A minibinder against xylose isomerase

The target was xylose isomerase from Gammaproteobacteria.

Target sequence: MITRRRFLEGSSLAALAAMSGVRSFAAGAGTGPLGLPIGVQLYTVRDVAAKDLAGTLAKLQAIGYREVETAGFYGKSGQEMRKILADHGMTAPSAHSSMGEIQKNMQKLVDDAAAVGAKYFVCAFPALPGNKPMSASIAKDITLDDWKWNAEQLNKLGEMAKKAGLQAGYHNHNMEFRKFDGVTAFDHLLKLTDPKLVTIELDLGWVVTAGLDPAKYIKQHADRISLLHVKDVRKDAVLAVDEIKAQTVEVGRGKIDWQSVFAACDPKHLKHYFVEQENFTGPTVDAVRASFEYLSTLKS

Starting binder: SDEEEKEALIEKLEIIDKGFEQGWSNYQRARDLSEVLERLVELGEHPDELREMIREVDADPDAARDIVKRALRLLR

Modelled complex:
Amino acid sequence: MITRRRFLEGSSLAALAAMSGVRSFAAGAGTGPLGLPIGVQLYTVRDVAAKDLAGTLAKLQAIGYREVETAGFYGKSGQEMRKILADHGMTAPSAHSSMGEIQKNMQKLVDDAAAVGAKYFVCAFPALPGNKPMSASIAKDITLDDWKWNAEQLNKLGEMAKKAGLQAGYHNHNMEFRKFDGVTAFDHLLKLTDPKLVTIELDLGWVVTAGLDPAKYIKQHADRISLLHVKDVRKDAVLAVDEIKAQTVEVGRGKIDWQSVFAACDPKHLKHYFVEQENFTGPTVDAVRASFEYLSTLKS
Amino acid sequence: SDEEEKEALIEKLEIIDKGFEQGWSNYQRARDLSEVLERLVELGEHPDELREMIREVDADPDAARDIVKRALRLLR
């Protein structure tokens, strides 16, 4: 038995004030650290979303999620995707693609991201020049020149995204922290991309997998980071920069000190963050519920 | 049971196959596919054929679309 009063108290956002505090539970529902909505990268629940997108969105809405990051549109146009999200009380402030897809369809992908209502269009994986295939050993085989080429393509994406009213971004894995003569690929990307054209979506799980201190890294680059992937890793995760292997758990059950991570962020620059998880011991919806609940109680 | 797990893994292959239509990146599809095939090999399903498919997708993630269809034909 859940009363209206109990529901509002359970959201920690009190029934403030239905109208003067205006739909009080809705105004505060789904809010986490820094007073921002708790989002989810839809790839996390791809198993159920592929079967029933609307049903999956209803479950995410019931948990309290109000923002998603897209990973493809499930065969829908950007406008259709925007509508189904809105029908479940959701927006998509960010849309993922990869450099390989961007090289094939940049204008269409940017237009689709604009149509879904995104503010950020994020490149989540590099490509090799000349459409060369990437093997499973890409983290070992990608060269500094390949990274410099990707930086150039990111600036081109940034110009096109800007024309569509979007901010282009880049999402890291662990391989970007491999060094070339003492300088990481990520440092090269930061130097070679225009900060006005290309922002960062920093994936904290991959930062930790690369052996870096996530809060320290955020503080060093806070004015470049607009988005986070809130990805936690097992306490016994193996550190690497030359193999891309996910070692994820529910947010709050791993080794990342999330209080310190959010304290290191610049609230002027950080705009959104999204739960992501790639490894599961049970249903994916249960995993994102646990992560949401942890983030809801986390002090900012 | 092993049979229930096999059927769940076949469902995962169908989800991966559909992901090509849904705009998922080729790299992530290849990683998901390799993991499913590895588990099917552990269950004893067509191990020589599936091991070769794992090697193929690991060498060329862009082959994942063809490989998932080959695996489904073999398992169905």

Nothing was measured in the laboratory: all structures and effects on binding were computed predictions.

The first variant carried Arg31Asp in helix 2 of the binder, where the arginine had only grazed the target's Ile244. The replacement was predicted to diminish binding, so the starting design remained the reference, the best design so far. Asp31 made no steady contact, which suggested that a short, acidic side chain served this position less well than a long, basic one.

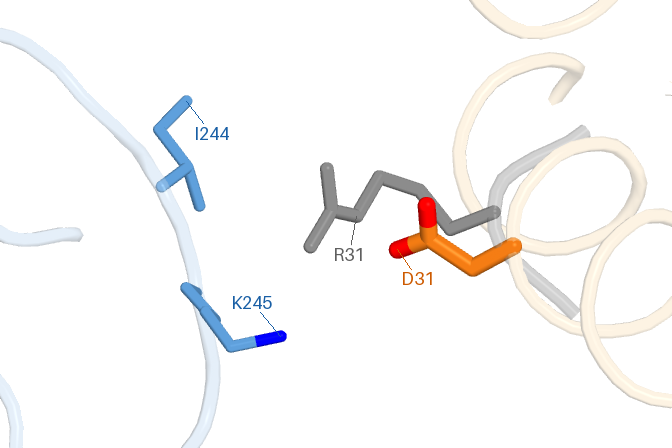
Arg31Asp near target Ile244 and Lys245, with the old side chain in gray, the new one in orange and target residues in blue. Only one of the repeated predictions is pictured each time, with dashes for its possible hydrogen bonds; the text counts only contacts that most of the models share.

Asp32Leu, also in helix 2, replaced a residue that formed a hydrogen bond with target Tyr43 and a salt bridge with target Arg46. Predicted binding diminished sharply, and the binder could no longer be placed with confidence. Leucine resembles aspartate in shape but can make neither interaction, so the carboxylate had probably been an anchor.

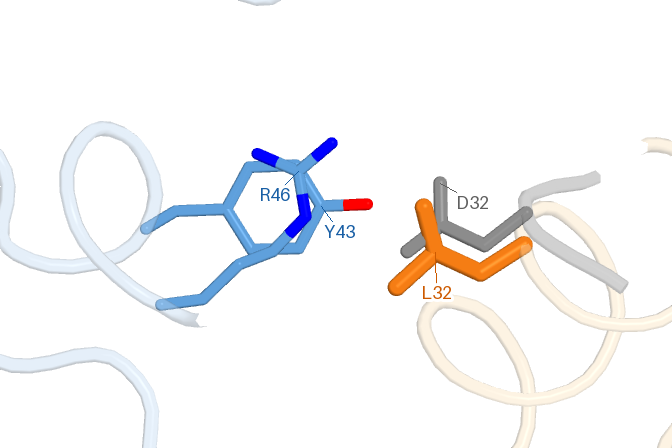
Asp32Leu beside target Tyr43 and Arg46.

In the same helix, Tyr27Met exchanged a ring that rested against target Phe125 for a flexible chain. This was expected to diminish binding. Met27 still lay against Phe125 and also reached target Met134, but the added contact apparently did not compensate for the loss of a rigid aromatic surface.

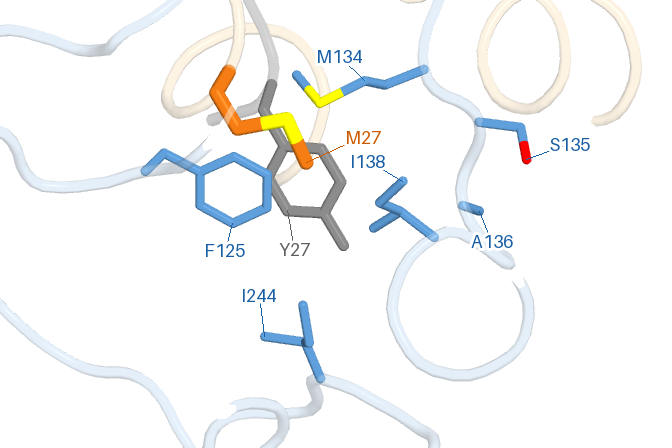
Tyr27Met with target residues including Phe125 and Met134.

Gln22Ile altered a helix 1 residue that lay against target Ala50 and Tyr74, its backbone hydrogen-bonded to those of Phe73 and Tyr74. The variant was predicted to boost binding and became the reference. Ile22 kept all these contacts, while binder Glu11 gained packing against target Lys51, and binder Trp24 settled against target Ala71 and bonded to its backbone. A branched hydrocarbon plausibly suited the neighbouring methyl group and aromatic ring better than a polar amide had.

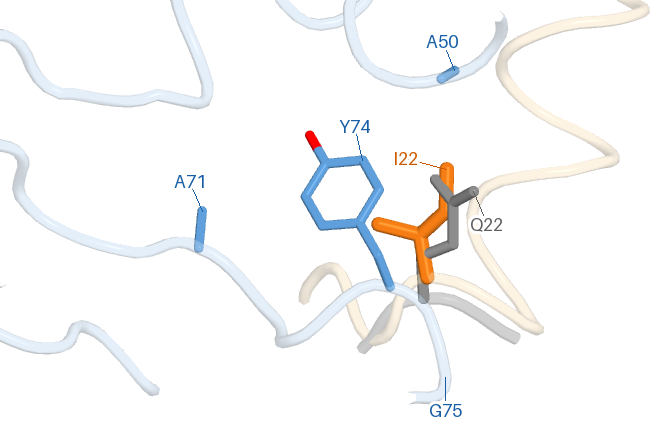
Gln22Ile among target Ala50, Ala71, Tyr74 and Gly75.

His46Val changed a binder loop residue that had no lasting contact with the target. Modelled binding diminished, and the histidine was retained. Valine made no steady contact either, so the interface offered no explanation.

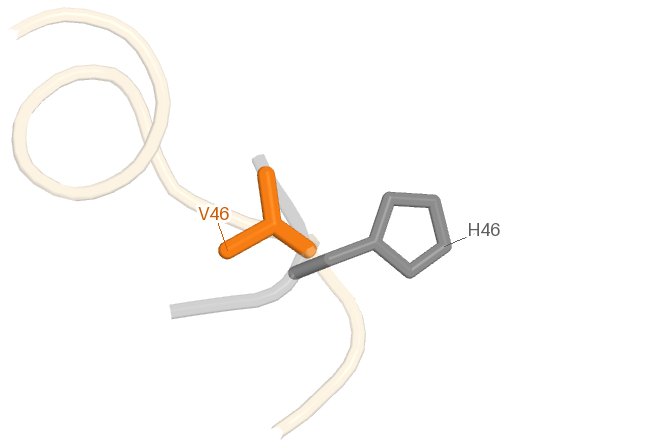
His46Val, with no target residue near enough to be drawn.

The next variant combined Glu11Asp in helix 1, Gly23Lys in the following loop and Arg31Met. In the reference, Glu11 packed and formed a salt bridge with target Lys51, Gly23 brushed target Gly72, and Arg31 now formed a salt bridge with target Glu278. Together the replacements were predicted to diminish binding greatly, and no reliable bound arrangement emerged. A shortened acid, a crowded loop or a lost charge pair could each have contributed, but their effects could not be separated.

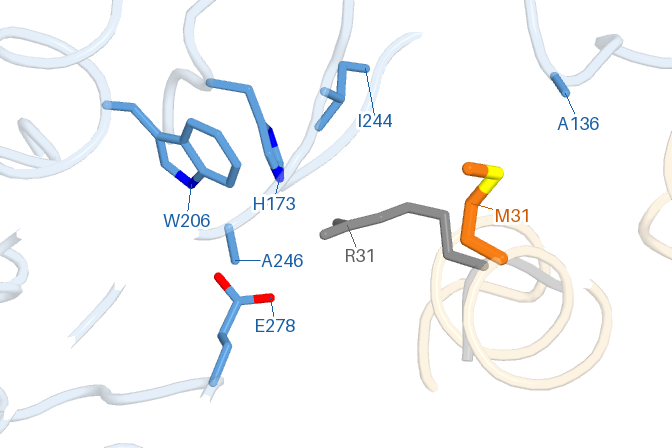
Arg31Met with target residues including Trp206, Ile244 and Glu278.

Gln28Arg placed a positive charge in helix 2, where glutamine had leaned on target Tyr43. It boosted predicted binding and was carried forward. Arg28 kept that packing and added a backbone hydrogen bond to Tyr43, a hydrogen bond to target His96 and a salt bridge with target Glu276. Binder Tyr27 and Asp60 also gained contacts with target Ser98 and Pro133, respectively. The likely advantage was a side chain long enough to lie along the tyrosine and still deliver its charge to the glutamate.

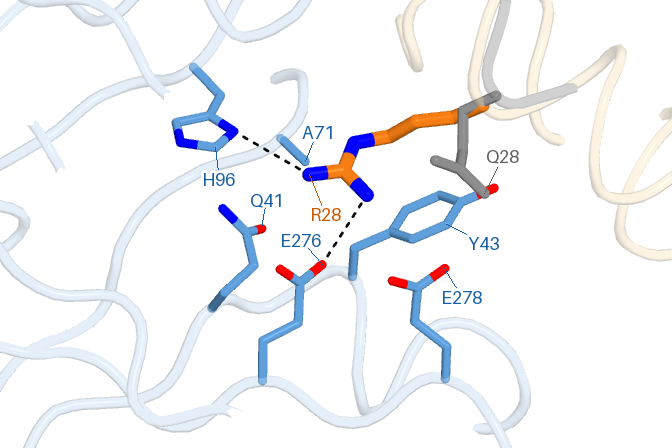
Gln28Arg with target residues including Tyr43, His96 and Glu276.

Trp24Tyr and Ser25Ile, in the loop after helix 1, were made together with Asp58Phe in helix 3. Trp24 had packed against target Tyr43, Arg46, Ala50 and Ala71, bonding to the backbone of Ala71. Ser25 had only skimmed target Ser98 and Glu101, and Asp58 had met target Ala136 through packing and a backbone hydrogen bond. The combination was predicted to boost binding, and all three replacements entered the reference.

Tyr24 lay against target Tyr43, Arg46, Ala50 and Tyr74, with hydrogen bonds to Tyr74 and to the backbones of Arg46 and Ala50. Ile25 nestled against target Ala71, His96 and Ser97 and bonded to Ala71 backbone to backbone, while Phe58 covered target Ser135 and Ala136 without the former hydrogen bond. Among other shifts, binder Ile22 exchanged its backbone bond with target Phe73 for one with Gly75, and binder Arg28 lost its bond to His96. Better hydrogen bonding and fuller nonpolar packing may both have helped, but no single replacement could be credited.

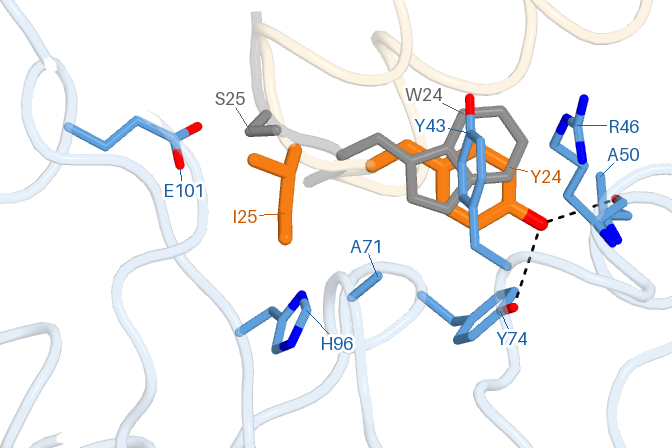
Trp24Tyr and Ser25Ile with target residues including Tyr43, Arg46, Ala71, Tyr74 and His96.

Arg28Trp removed the arginine that lay along target Tyr43 and paired with Glu276. Computed binding diminished steeply. Trp28 preserved the Tyr43 contacts and touched target His173, but the salt bridge was gone, and binder Ile15 and Tyr24 lost their hold on target Ala50. The site appeared to favor a slender cation over aromatic bulk.

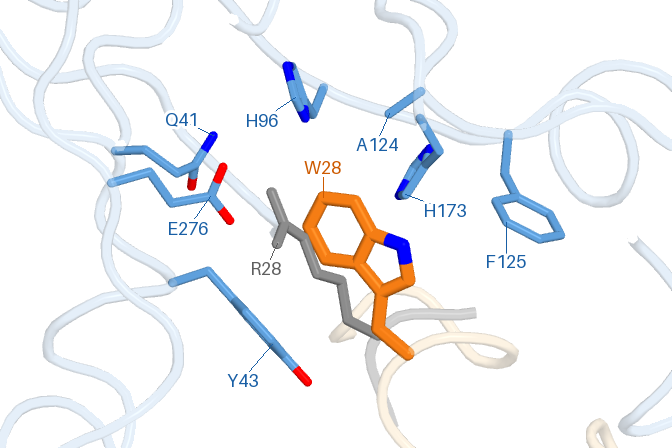
Arg28Trp with target residues including Tyr43, His173 and Glu276.

With Arg31Asn, a short neutral amide replaced the salt-bridge partner of target Glu278. The variant was predicted to diminish binding markedly. Asn31 found no stable partner, packing on target Ala50 loosened, and binder Ile25 lost its backbone bond to target Ala71. As with the earlier aspartate, the result pointed to a need for reach and positive charge.

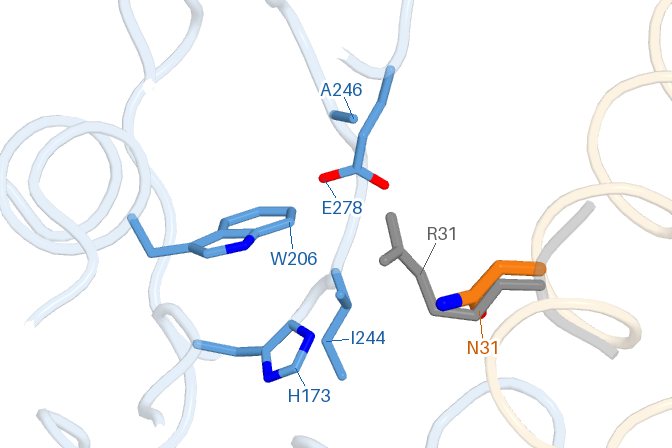
Arg31Asn with target residues including His173, Trp206 and Glu278.

Gly23Thr added a side chain to the binder loop where it passed lightly over target Ala71, Gly72 and Phe73. This greatly diminished expected binding. Thr23 packed against target Tyr43, whereas binder Tyr24 left that residue and met target Gly72 and Leu109, and binder Ile15 lost target Ala50 and Lys51. Glycine's small size or backbone freedom had probably allowed the loop to seat, a reading consistent with the variant containing Gly23Lys.

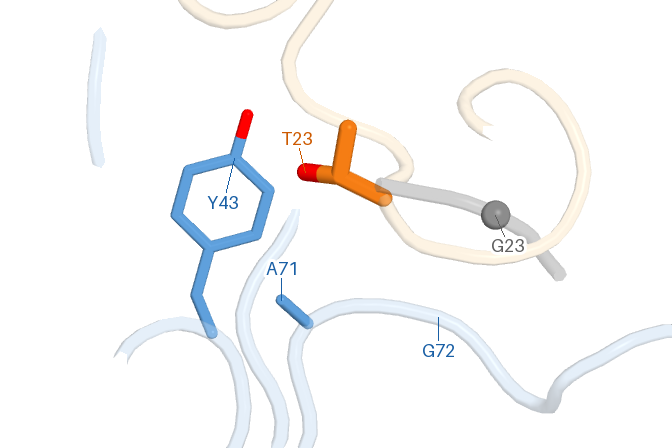
Gly23Thr near target Tyr43, Ala71 and Gly72, with the old binder laid onto the new pose.

Arg29Val changed a helix 2 residue in only glancing contact with target Tyr43. Binding was predicted to diminish. Val29 was just as peripheral, and although binder Arg28 regained its bond to target His96, binder Ile15 lost target Ala50 and Lys51, and binder Asn26 lost its hydrogen bond to target Ser98. The effect seemed indirect, perhaps reflecting valine's low preference for helices.

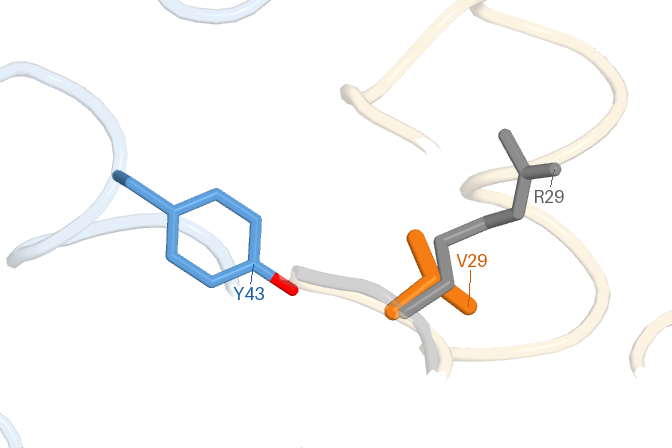
Arg29Val beside target Tyr43.

In helix 3, Ala59Tyr enlarged a residue that had scarcely reached target Pro133 and Met134. Modelled binding was much diminished. Tyr59 gained a backbone hydrogen bond with Met134, but binder Ile15 lost its packing on target Ala50 and Lys51, and binder Tyr24 its bond to Ala50. Accommodating the ring may have shifted the whole binder at the expense of these contacts.

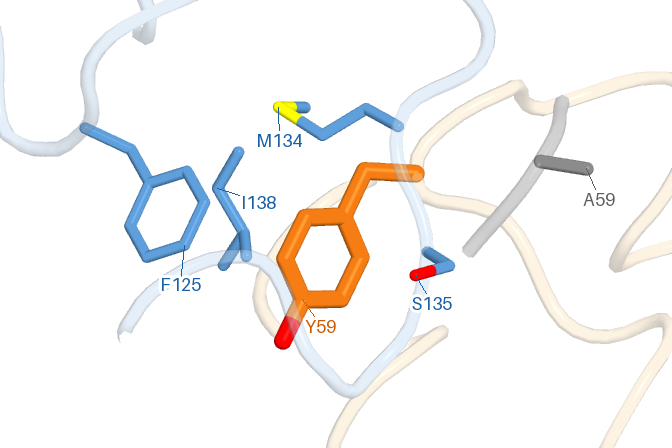
Ala59Tyr near target Phe125, Met134, Ser135 and Ile138, with the old binder laid onto the new pose.

Lys18Leu put a nonpolar residue in helix 1, where lysine had made faint contact with target Ala50. It was predicted to diminish binding, and the reference stood. Leu18 packed against Ala50 and binder Ile25 against target Glu101, but binder Asn26 lost its hydrogen bond to target Ser98, and binder Asp62 its salt bridge with target Lys104. These polar losses presumably outweighed the new packing.

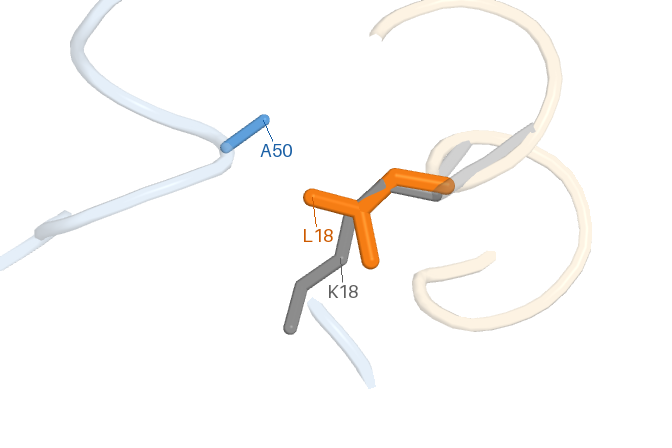
Lys18Leu beside target Ala50.

The best design overall carried Gln22Ile, Trp24Tyr, Ser25Ile, Gln28Arg and Asp58Phe. It was predicted to bind far better than the starting design, through a confidently modelled interface.

Final binder: SDEEEKEALIEKLEIIDKGFEIGYINYRRARDLSEVLERLVELGEHPDELREMIREVFADPDAARDIVKRALRLLR

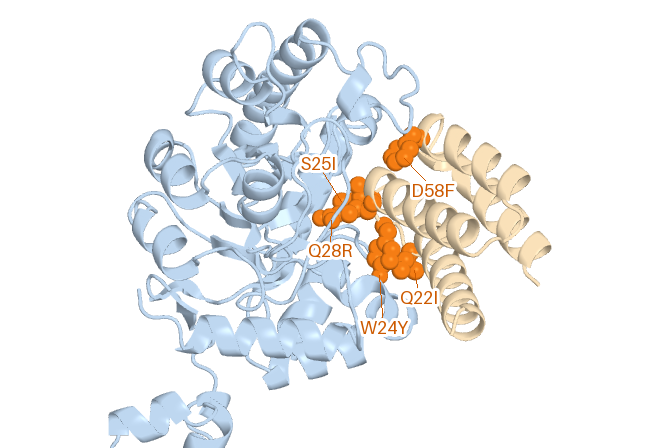
The final complex, with the target in pale blue, the binder in pale orange and side chains that differ from the start as orange spheres.

Against this target, the predictions favored a closely fitted segment from binder positions 22 to 25: a nonpolar Ile22 against target Ala50 and Tyr74, glycine at 23, and Tyr24 and Ile25 combining packing with hydrogen bonds. The last two were supported only as a set with Phe58, which rested on target Ser135 and Ala136. In helix 2, the predictions favored an aromatic ring at 27 against target Phe125, along with complementary charges: binder Arg28, Arg31 and Asp32 paired with target Glu276, Glu278 and Arg46, respectively. Binder Glu11, Ile15, Asn26 and Asp62 supplied supporting contacts.

The predictions argued against breaking any of the helix 2 charge pairs, adding bulk at 23 or 59, or putting aliphatic residues in place of the peripheral Lys18, Arg29 and His46. A new local contact was generally a poor trade when binder Ile15 and Tyr24 lost their fit around target Ala50.